# Nanobody mutations at the aromatic face of a bacterial cold-shock protein

The nanobody covers a strand surface of a bacterial cold-shock protein, where exposed aromatic side chains lie beside a polar edge and a lysine-bearing loop. Every structure and binding outcome here is computed; none is measured.

Target: MSKGTVKWFNNQKGYGFICDEEGNDLFVHYSGIVSEMEYKTLKEGAEVEYEVSEGDKGPQAVNVKAV

Starting nanobody: EVQLLESGGGLVQAGDSLRLSCAASGRTFSTLIMGWFRQAPGKEREFVAAITSSGGYPYYADSVKGRFTISRDNAKNTVYLQMNSLKPEDTAIYYCAALDLSSGGNMFDAGDYQYWGQGTQVTVSS

Predicted complex (target, then binder):
């Protein structure tokens, strides 16, 4: 599991970016968010844990959980 | 303001390699998503590759995965596109583009990019 901070998440389009520990911005799609609620989103500035997985176009955050 | 200048295009044969460069000047290279798009005659501009800000995760269109590599050199404010195993269908004008990460724009959509270079022609003969 990696740690990072949510840079922003667009609730309307369902994607955003997490800033990793090296300061790099990693793509996150709503399908990679772990939430008990049907509506999956991330709050700007939230600390998260995640894994990096290879998506259709490149790496993305998956199993993203607020900490 | 950001200004973008592409170089490295040319005429090559199928199977050859080319490396495109895009020098960025102006403010804050490290906050920009850098992208490459291409446009063949009579076609819409299409996504080729993008790399997220400062140390960057790379992203690619299906048609170029495994053949093209995007990278950036933050010390030189330059983004590169290494194009290997070129095919005639890669023939196009290649555009460097930049998207301010804070805009909320889609890095895969040309319409969301804010800054564009003039383009460089790549022609791949069979």
């Amino acid at each position: 599991m990696s740690k990072g901070t949510v840079k922003w998440f667009n609730n309307q389009k369902g994607y955003g970016f997490i800033c990793d520990e090296e300061g790099n911005d990693l793509f996150v799609h709503y399908s990679g968010i772990v939430s008990e609620m049907e509506y999956k989103t991330l709050k700007e500035g939230a600390e998260v844990e995640y894994e990096v997985s290879e998506g259709d176009k490149g790496p993305q955050a998956v199993n993203v959980k607020a900490v | 303001e950001v200004q973008l200048l592409e170089s490295g295009g040319g005429l090559v044969q199928a199977g050859d390699s080319l490396r495109l460069s895009c020098a960025a000047s102006g403010r804050t290279f490290s906050t920009l998503i850098m992208g490459w798009f291409r446009q063949a005659p009579g076609k819409e501009r299409e996504f080729v590759a993008a790399i997220t800000s400062s140390g960057g995760y790379p992203y690619y269109a299906d048609s170029v995965k495994g053949r093209f590599t995007i990278s950036r050199d933050n010390a030189k404010n330059t983004v590169y596109l290494q194009m290997n195993s070129l095919k005639p269908e890669d023939t196009a004008i290649y555009y460097c583009a930049a998207l301010d990460l804070s805009s909320g724009g889609n890095m895969f959509d040309a319409g969301d990019y804010q800054y564009w270079g003039q383009g460089t022609q790549v022609t791949v003969s069979s």

Numbering is sequential along each chain and follows no antibody scheme. Initially, the binder's CDR3 lies across target Trp8, Tyr15, Phe17 and Phe27, while CDR2 follows the edge from Asp20 to Leu26. CDR2 and the framework also meet the target's Asp56–Pro59 stretch. Each variant is compared with the reference, the best design so far, and mutations always refer to the binder.

## CDR2 along the polar edge

T52K is expected to hurt greatly. Binder Thr52 packs against target Asp25 and hydrogen-bonds to its backbone, whereas the lysine variant cannot be placed reliably. Although lysine could in principle pair with aspartate, its long side chain probably lacks room here.

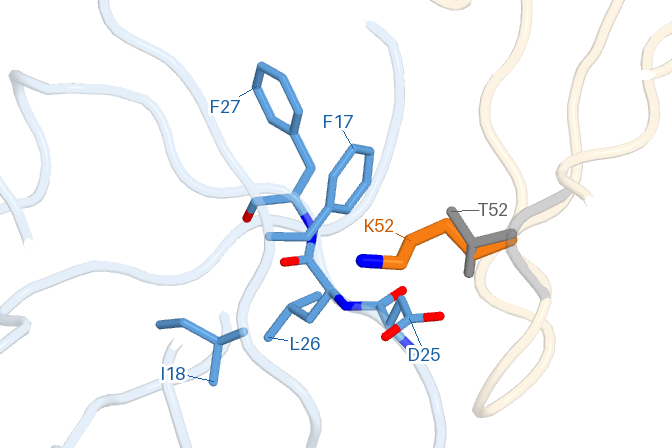
T52K overlaid on the earlier pose near target Phe17, Asp25 and Phe27, with the old side chain gray, the new one orange and target residues blue. In every panel, a dashed line is a polar contact in that particular model; only those that persist from model to model count as bonds in the text.

Y57G makes binding far less likely, by the model. Binder Tyr57 hydrogen-bonds to target Asp20 and lies against Asn24, Asp25, Leu26 and Pro59. Glycine offers no side chain to cover this mixed polar and greasy patch, which may explain why no dependable pose emerges.

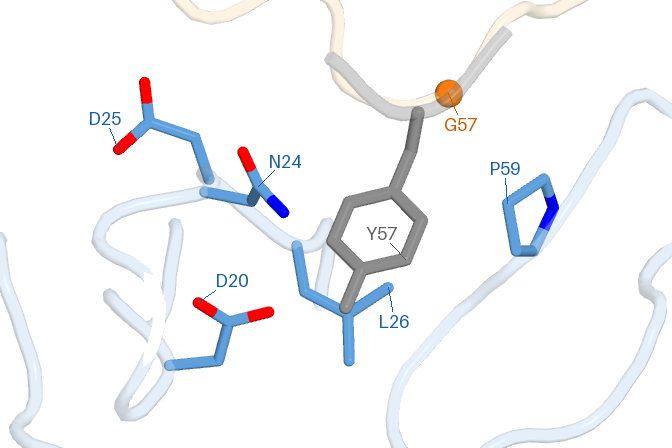
Y57G beside target Asp20, Asn24, Asp25, Leu26 and Pro59.

Y57W is also expected to hurt, though less severely. Tryptophan keeps target Leu26 and Pro59 and reaches Val52, but loses Asp20, Asn24 and Asp25. Extra hydrophobic contact apparently does not repay leaving the polar edge.

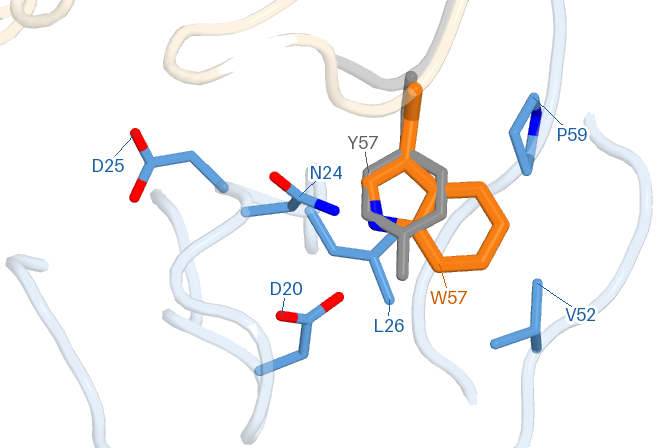
Y57W beside target Asp20, Leu26, Val52 and Pro59.

With Y57R, the nanobody is less likely to bind, by the model. Arginine forms a salt bridge with target Asp20 and retains Leu26 and Pro59. However, it gives up Asn24 and Asp25, and binder Thr52 loses its hold on Asp25, losses that may outweigh the charge pairing.

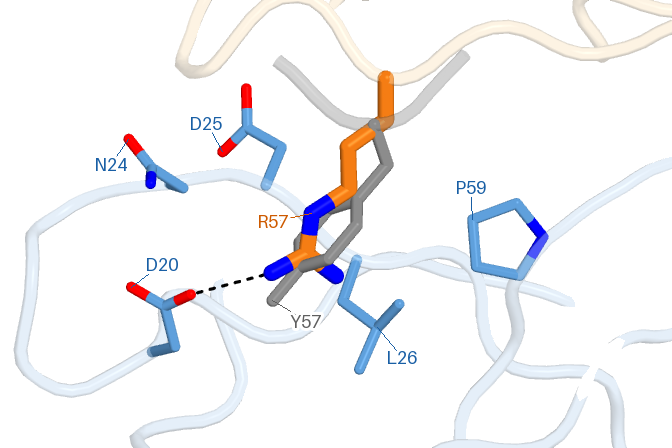
Y57R beside target Asp20, Asp25, Leu26 and Pro59.

S53W+S54H is expected to hurt. In the reference, binder Ser53 hydrogen-bonds to target Asp25 and Ser54 grazes Gly23 and Asn24; the variant's placement is uncertain. The rings may crowd this edge, but neither mutation can be blamed individually.

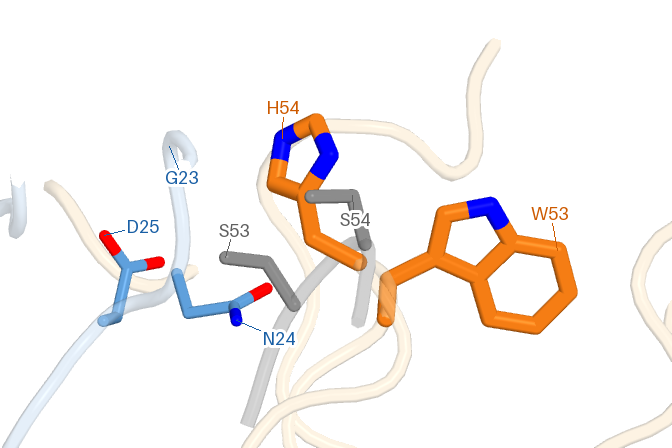
S53W+S54H near target Gly23, Asn24 and Asp25.

## The polar edge and the aromatic patch

G56L+M107P is expected to help greatly and becomes the reference. In CDR2, Leu56 rests on target Asn24, which glycine only brushed, and Ser54 gains a hydrogen bond to the same residue. In CDR3, Pro107 keeps methionine's contact with target Phe17 but not Phe27. Binder Thr52 loses its bond and packing with Asp25, and Tyr57 its bond to Asp20. Better coverage of Asn24 or a stiffer CDR3 could outweigh these losses, but the two effects cannot be separated.

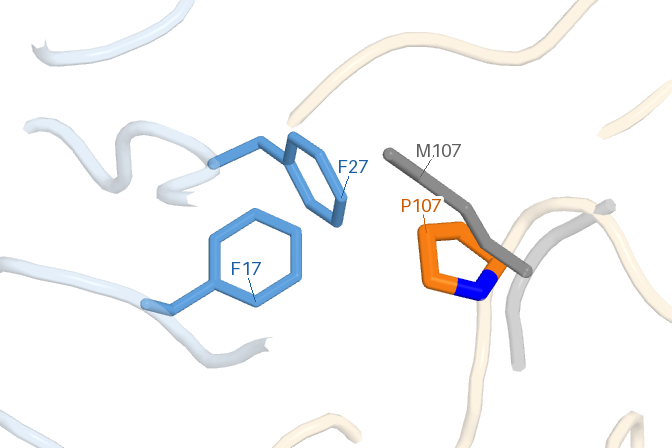
M107P beside target Phe17 and Phe27.

Y57I leaves binding far less likely, by the model. Isoleucine holds target Leu26 and Pro59 but drops Asp25, and a new bond from binder Lys65 to the target's Gly55 backbone does not compensate. A branched, wholly nonpolar side chain seems ill-suited to this partly polar site.

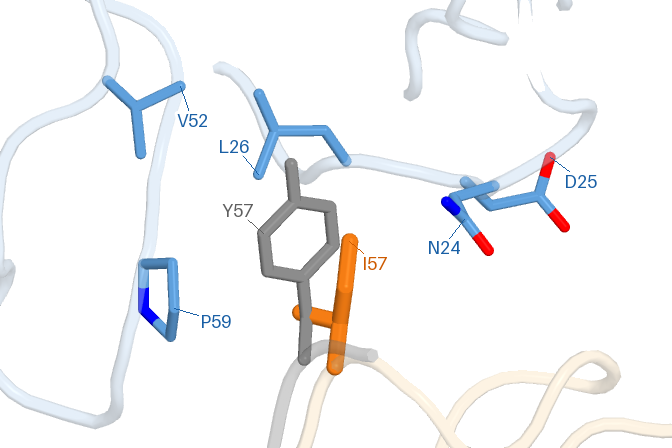
Y57I beside target Asp25, Leu26 and Pro59.

S54T+N106L is expected to help, and both mutations are carried forward. Thr54 preserves serine's hydrogen bond to target Asn24 and adds packing, plausibly through its methyl group. Leu106 spans target Tyr15 and Phe27, where asparagine touched only Tyr15, bringing a hydrophobic side chain to the aromatic patch. Either or both could account for the gain.

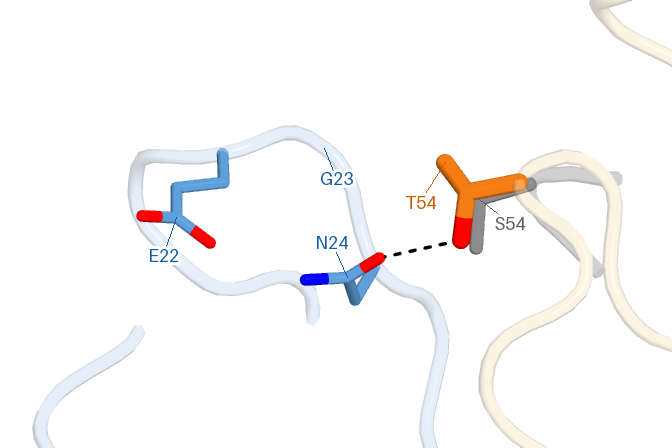
S54T near target Glu22, Gly23 and Asn24.

T54Y+L106M is expected to hurt badly. Tyr54 shifts onto target Gly23, abandoning threonine's bond and packing with Asn24, although binder Ser53 bonds to Asp25. Met106 keeps leucine's partners, target Tyr15 and Phe27. The contacts point toward position 54, though this pair alone cannot establish the cause.

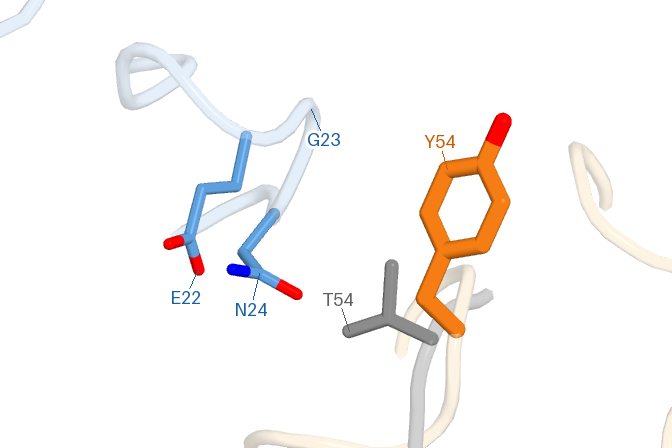
T54Y near target Glu22, Gly23 and Asn24.

The T54L+Y57R variant is less likely to bind, by the model. Leu54 touches target Gly23 and Asn24 but has no hydroxyl to maintain threonine's hydrogen bond. Arg57 replaces tyrosine's packing on target Asp25 with a bond to its backbone, and binder Thr52 regains contact there. Arginine was already unfavorable alone, so leucine's share is unclear.

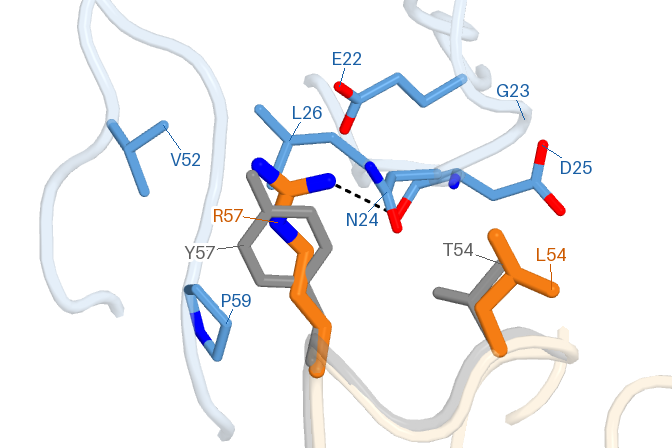
T54L+Y57R near target Asn24, Asp25, Leu26 and Pro59.

L56F+L106R is expected to make little difference, so the reference stands. Phe56 covers target Asn24 as leucine did, and Arg106 still lies on Tyr15 and Phe27. Arginine's long chain and flat charged group can both sit against aromatic rings. Both positions appear accommodating, unless opposing effects cancel.

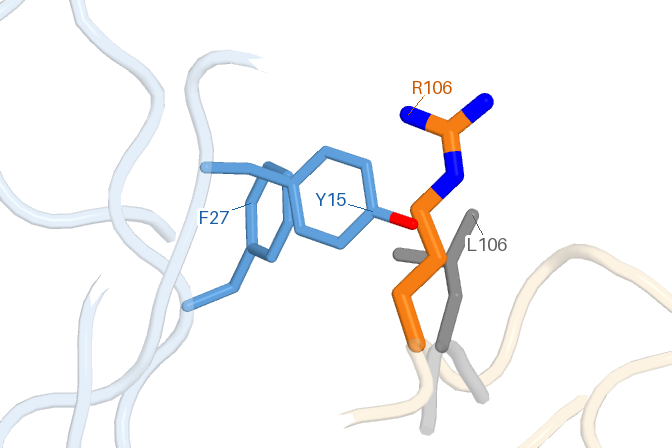
L106R beside target Tyr15 and Phe27.

For T52L+L106I, binding is far less likely, by the model. Leu52 presses on target Phe17 and Asp25, where threonine only skimmed Asp25, and binder Ser53 gains a bond to Asp25. Ile106 retains target Tyr15 and Phe27. These contacts do not explain the decline; crowding at 52 would fit the lysine result, but isoleucine's branching may also matter.

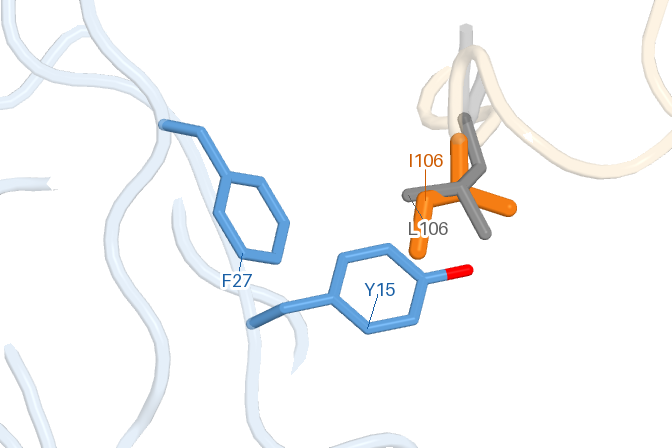
L106I beside target Tyr15 and Phe27.

## Around the target's Lys57 and Pro59

Y57F+F108Y is expected to hurt greatly. Phe57 loses the hydroxyl yet keeps tyrosine's partners and adds target Val52. In CDR3, Tyr108 retains target Lys57 but leaves Phe27; binder Tyr59 also loses Phe27, and framework Phe47 loses Lys57. The added hydroxyl may disturb this aromatic cluster, although the missing one at 57 could contribute.

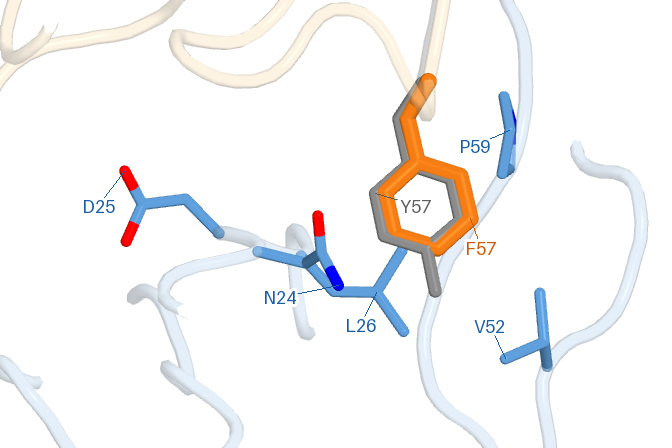
Y57F beside target Asp25, Leu26, Val52 and Pro59.

Y57N leaves binding about as likely as before, by the model, and is not adopted. Asparagine gives up target Leu26, keeps Pro59 and hydrogen-bonds to the Asp25 backbone, while binder Thr52 packs on Asp25 again. A compact polar group can apparently make up for the ring in this setting.

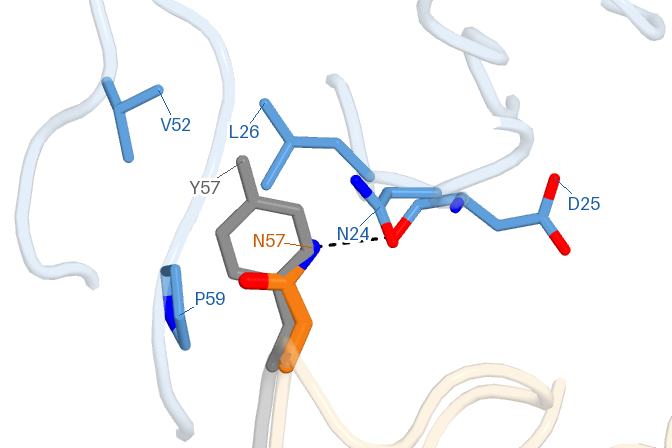
Y57N beside target Asp25, Leu26 and Pro59.

L106W+F108D is expected to hurt severely. Trp106 adds target Phe17 to leucine's contacts. Asp108 forms a salt bridge with target Lys57 but forfeits phenylalanine's packing on Phe27 and Lys57, and binder Phe47 again loses Lys57. The charge pair may be a poor substitute for the ring, though tryptophan's bulk is an alternative explanation.

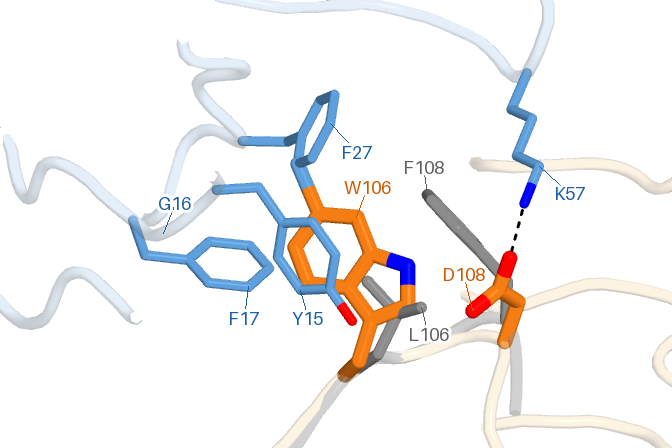
L106W+F108D near target Tyr15, Phe17, Phe27 and Lys57.

## CDR3 at Trp8 and the neighboring rings

G104R is expected to help and becomes the reference. Glycine hardly reaches target Trp8, whereas arginine lies against its ring and forms a salt bridge with Glu44. Binder Pro58 also gains contact with target Pro59. This mutation stands alone, and its benefit plausibly comes from one side chain serving both an aromatic and an acidic partner.

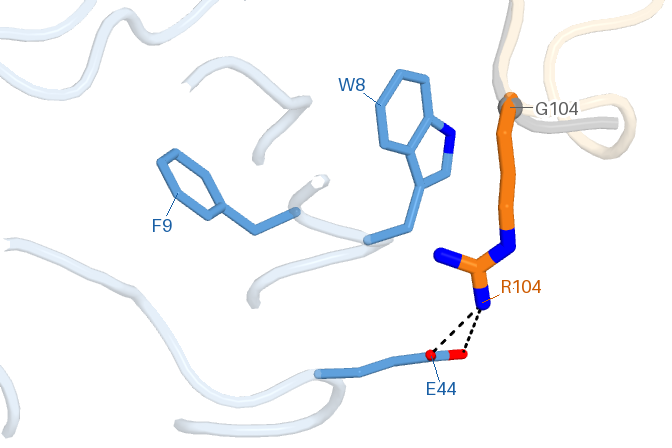
G104R near target Trp8, Phe9 and Glu44.

The double reversion T54S+R104G makes binding less likely, by the model. Ser54 keeps the bond to target Asn24 without threonine's packing, and Gly104 surrenders Glu44 and most contact with Trp8. Binder Ile33 and Pro58 also lose target Phe17 and Pro59, respectively. This agrees with arginine's benefit but leaves threonine's own contribution unresolved.

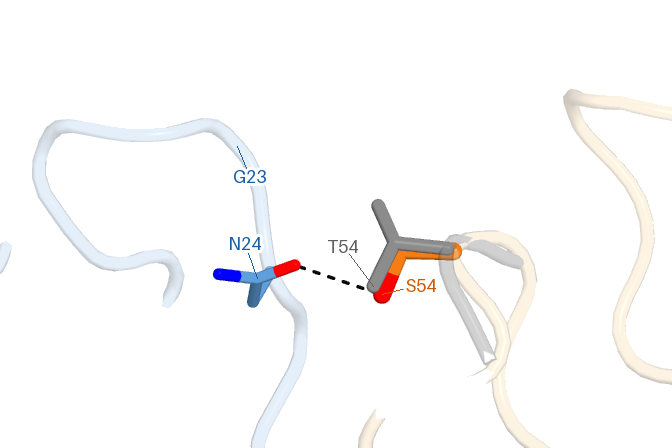
T54S near target Gly23 and Asn24.

L106M alone is expected to have essentially no effect, and leucine stays. Methionine, similarly hydrophobic, covers the same target Tyr15 and Phe27. Its tolerance here suggests that T54Y drove the decline of T54Y+L106M, although that reference lacked Arg104.

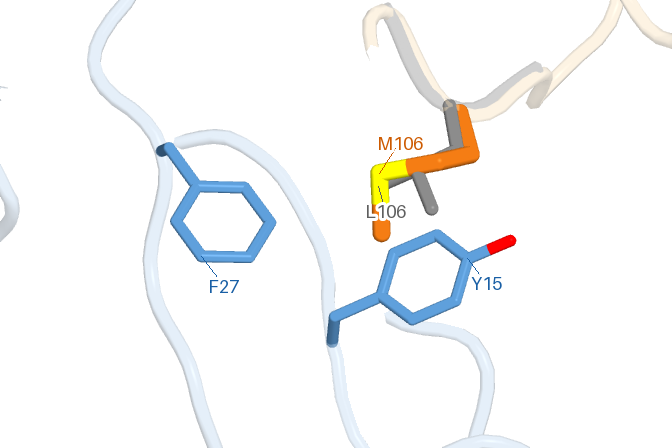
L106M beside target Tyr15 and Phe27.

## What the predictions favor

The best design carries S54T+G56L+G104R+N106L+M107P. By the model, it is far more likely to bind than the starting nanobody, and its interface is predicted with confidence.

Final nanobody: EVQLLESGGGLVQAGDSLRLSCAASGRTFSTLIMGWFRQAPGKEREFVAAITSTGLYPYYADSVKGRFTISRDNAKNTVYLQMNSLKPEDTAIYYCAALDLSSRGLPFDAGDYQYWGQGTQVTVSS

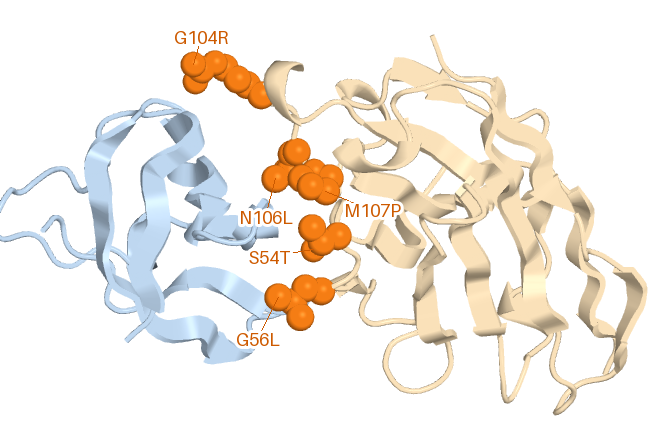
The whole final complex, with the target pale blue, the binder pale orange and side chains that differ from the start as orange spheres.

On the target's aromatic face, the predictions favor broad hydrophobic coverage: binder Ile33, Leu101 and Pro107 on Phe17, and leucine or methionine at 106 across Tyr15 and Phe27. Arginine at 104 suits the neighboring Trp8 and Glu44.

Target Lys57 is held by binder Phe47, Tyr59 and Phe108, with a backbone bond from Tyr60, while binder Lys65 pairs with target Glu54 nearby. Phenylalanine is the safest choice at 108, since both variants replacing it fare far worse, albeit with accompanying mutations.

Along the polar edge, the predictions favor a small hydroxyl-bearing residue at 54 and a hydrophobic one at 56, both against target Asn24. Position 57 does best with tyrosine or asparagine, each reaching target Asp25 and Pro59; glycine, isoleucine, tryptophan and arginine are disfavored. Bulky side chains at 52–54 are best avoided, as is trading established packing for a salt bridge.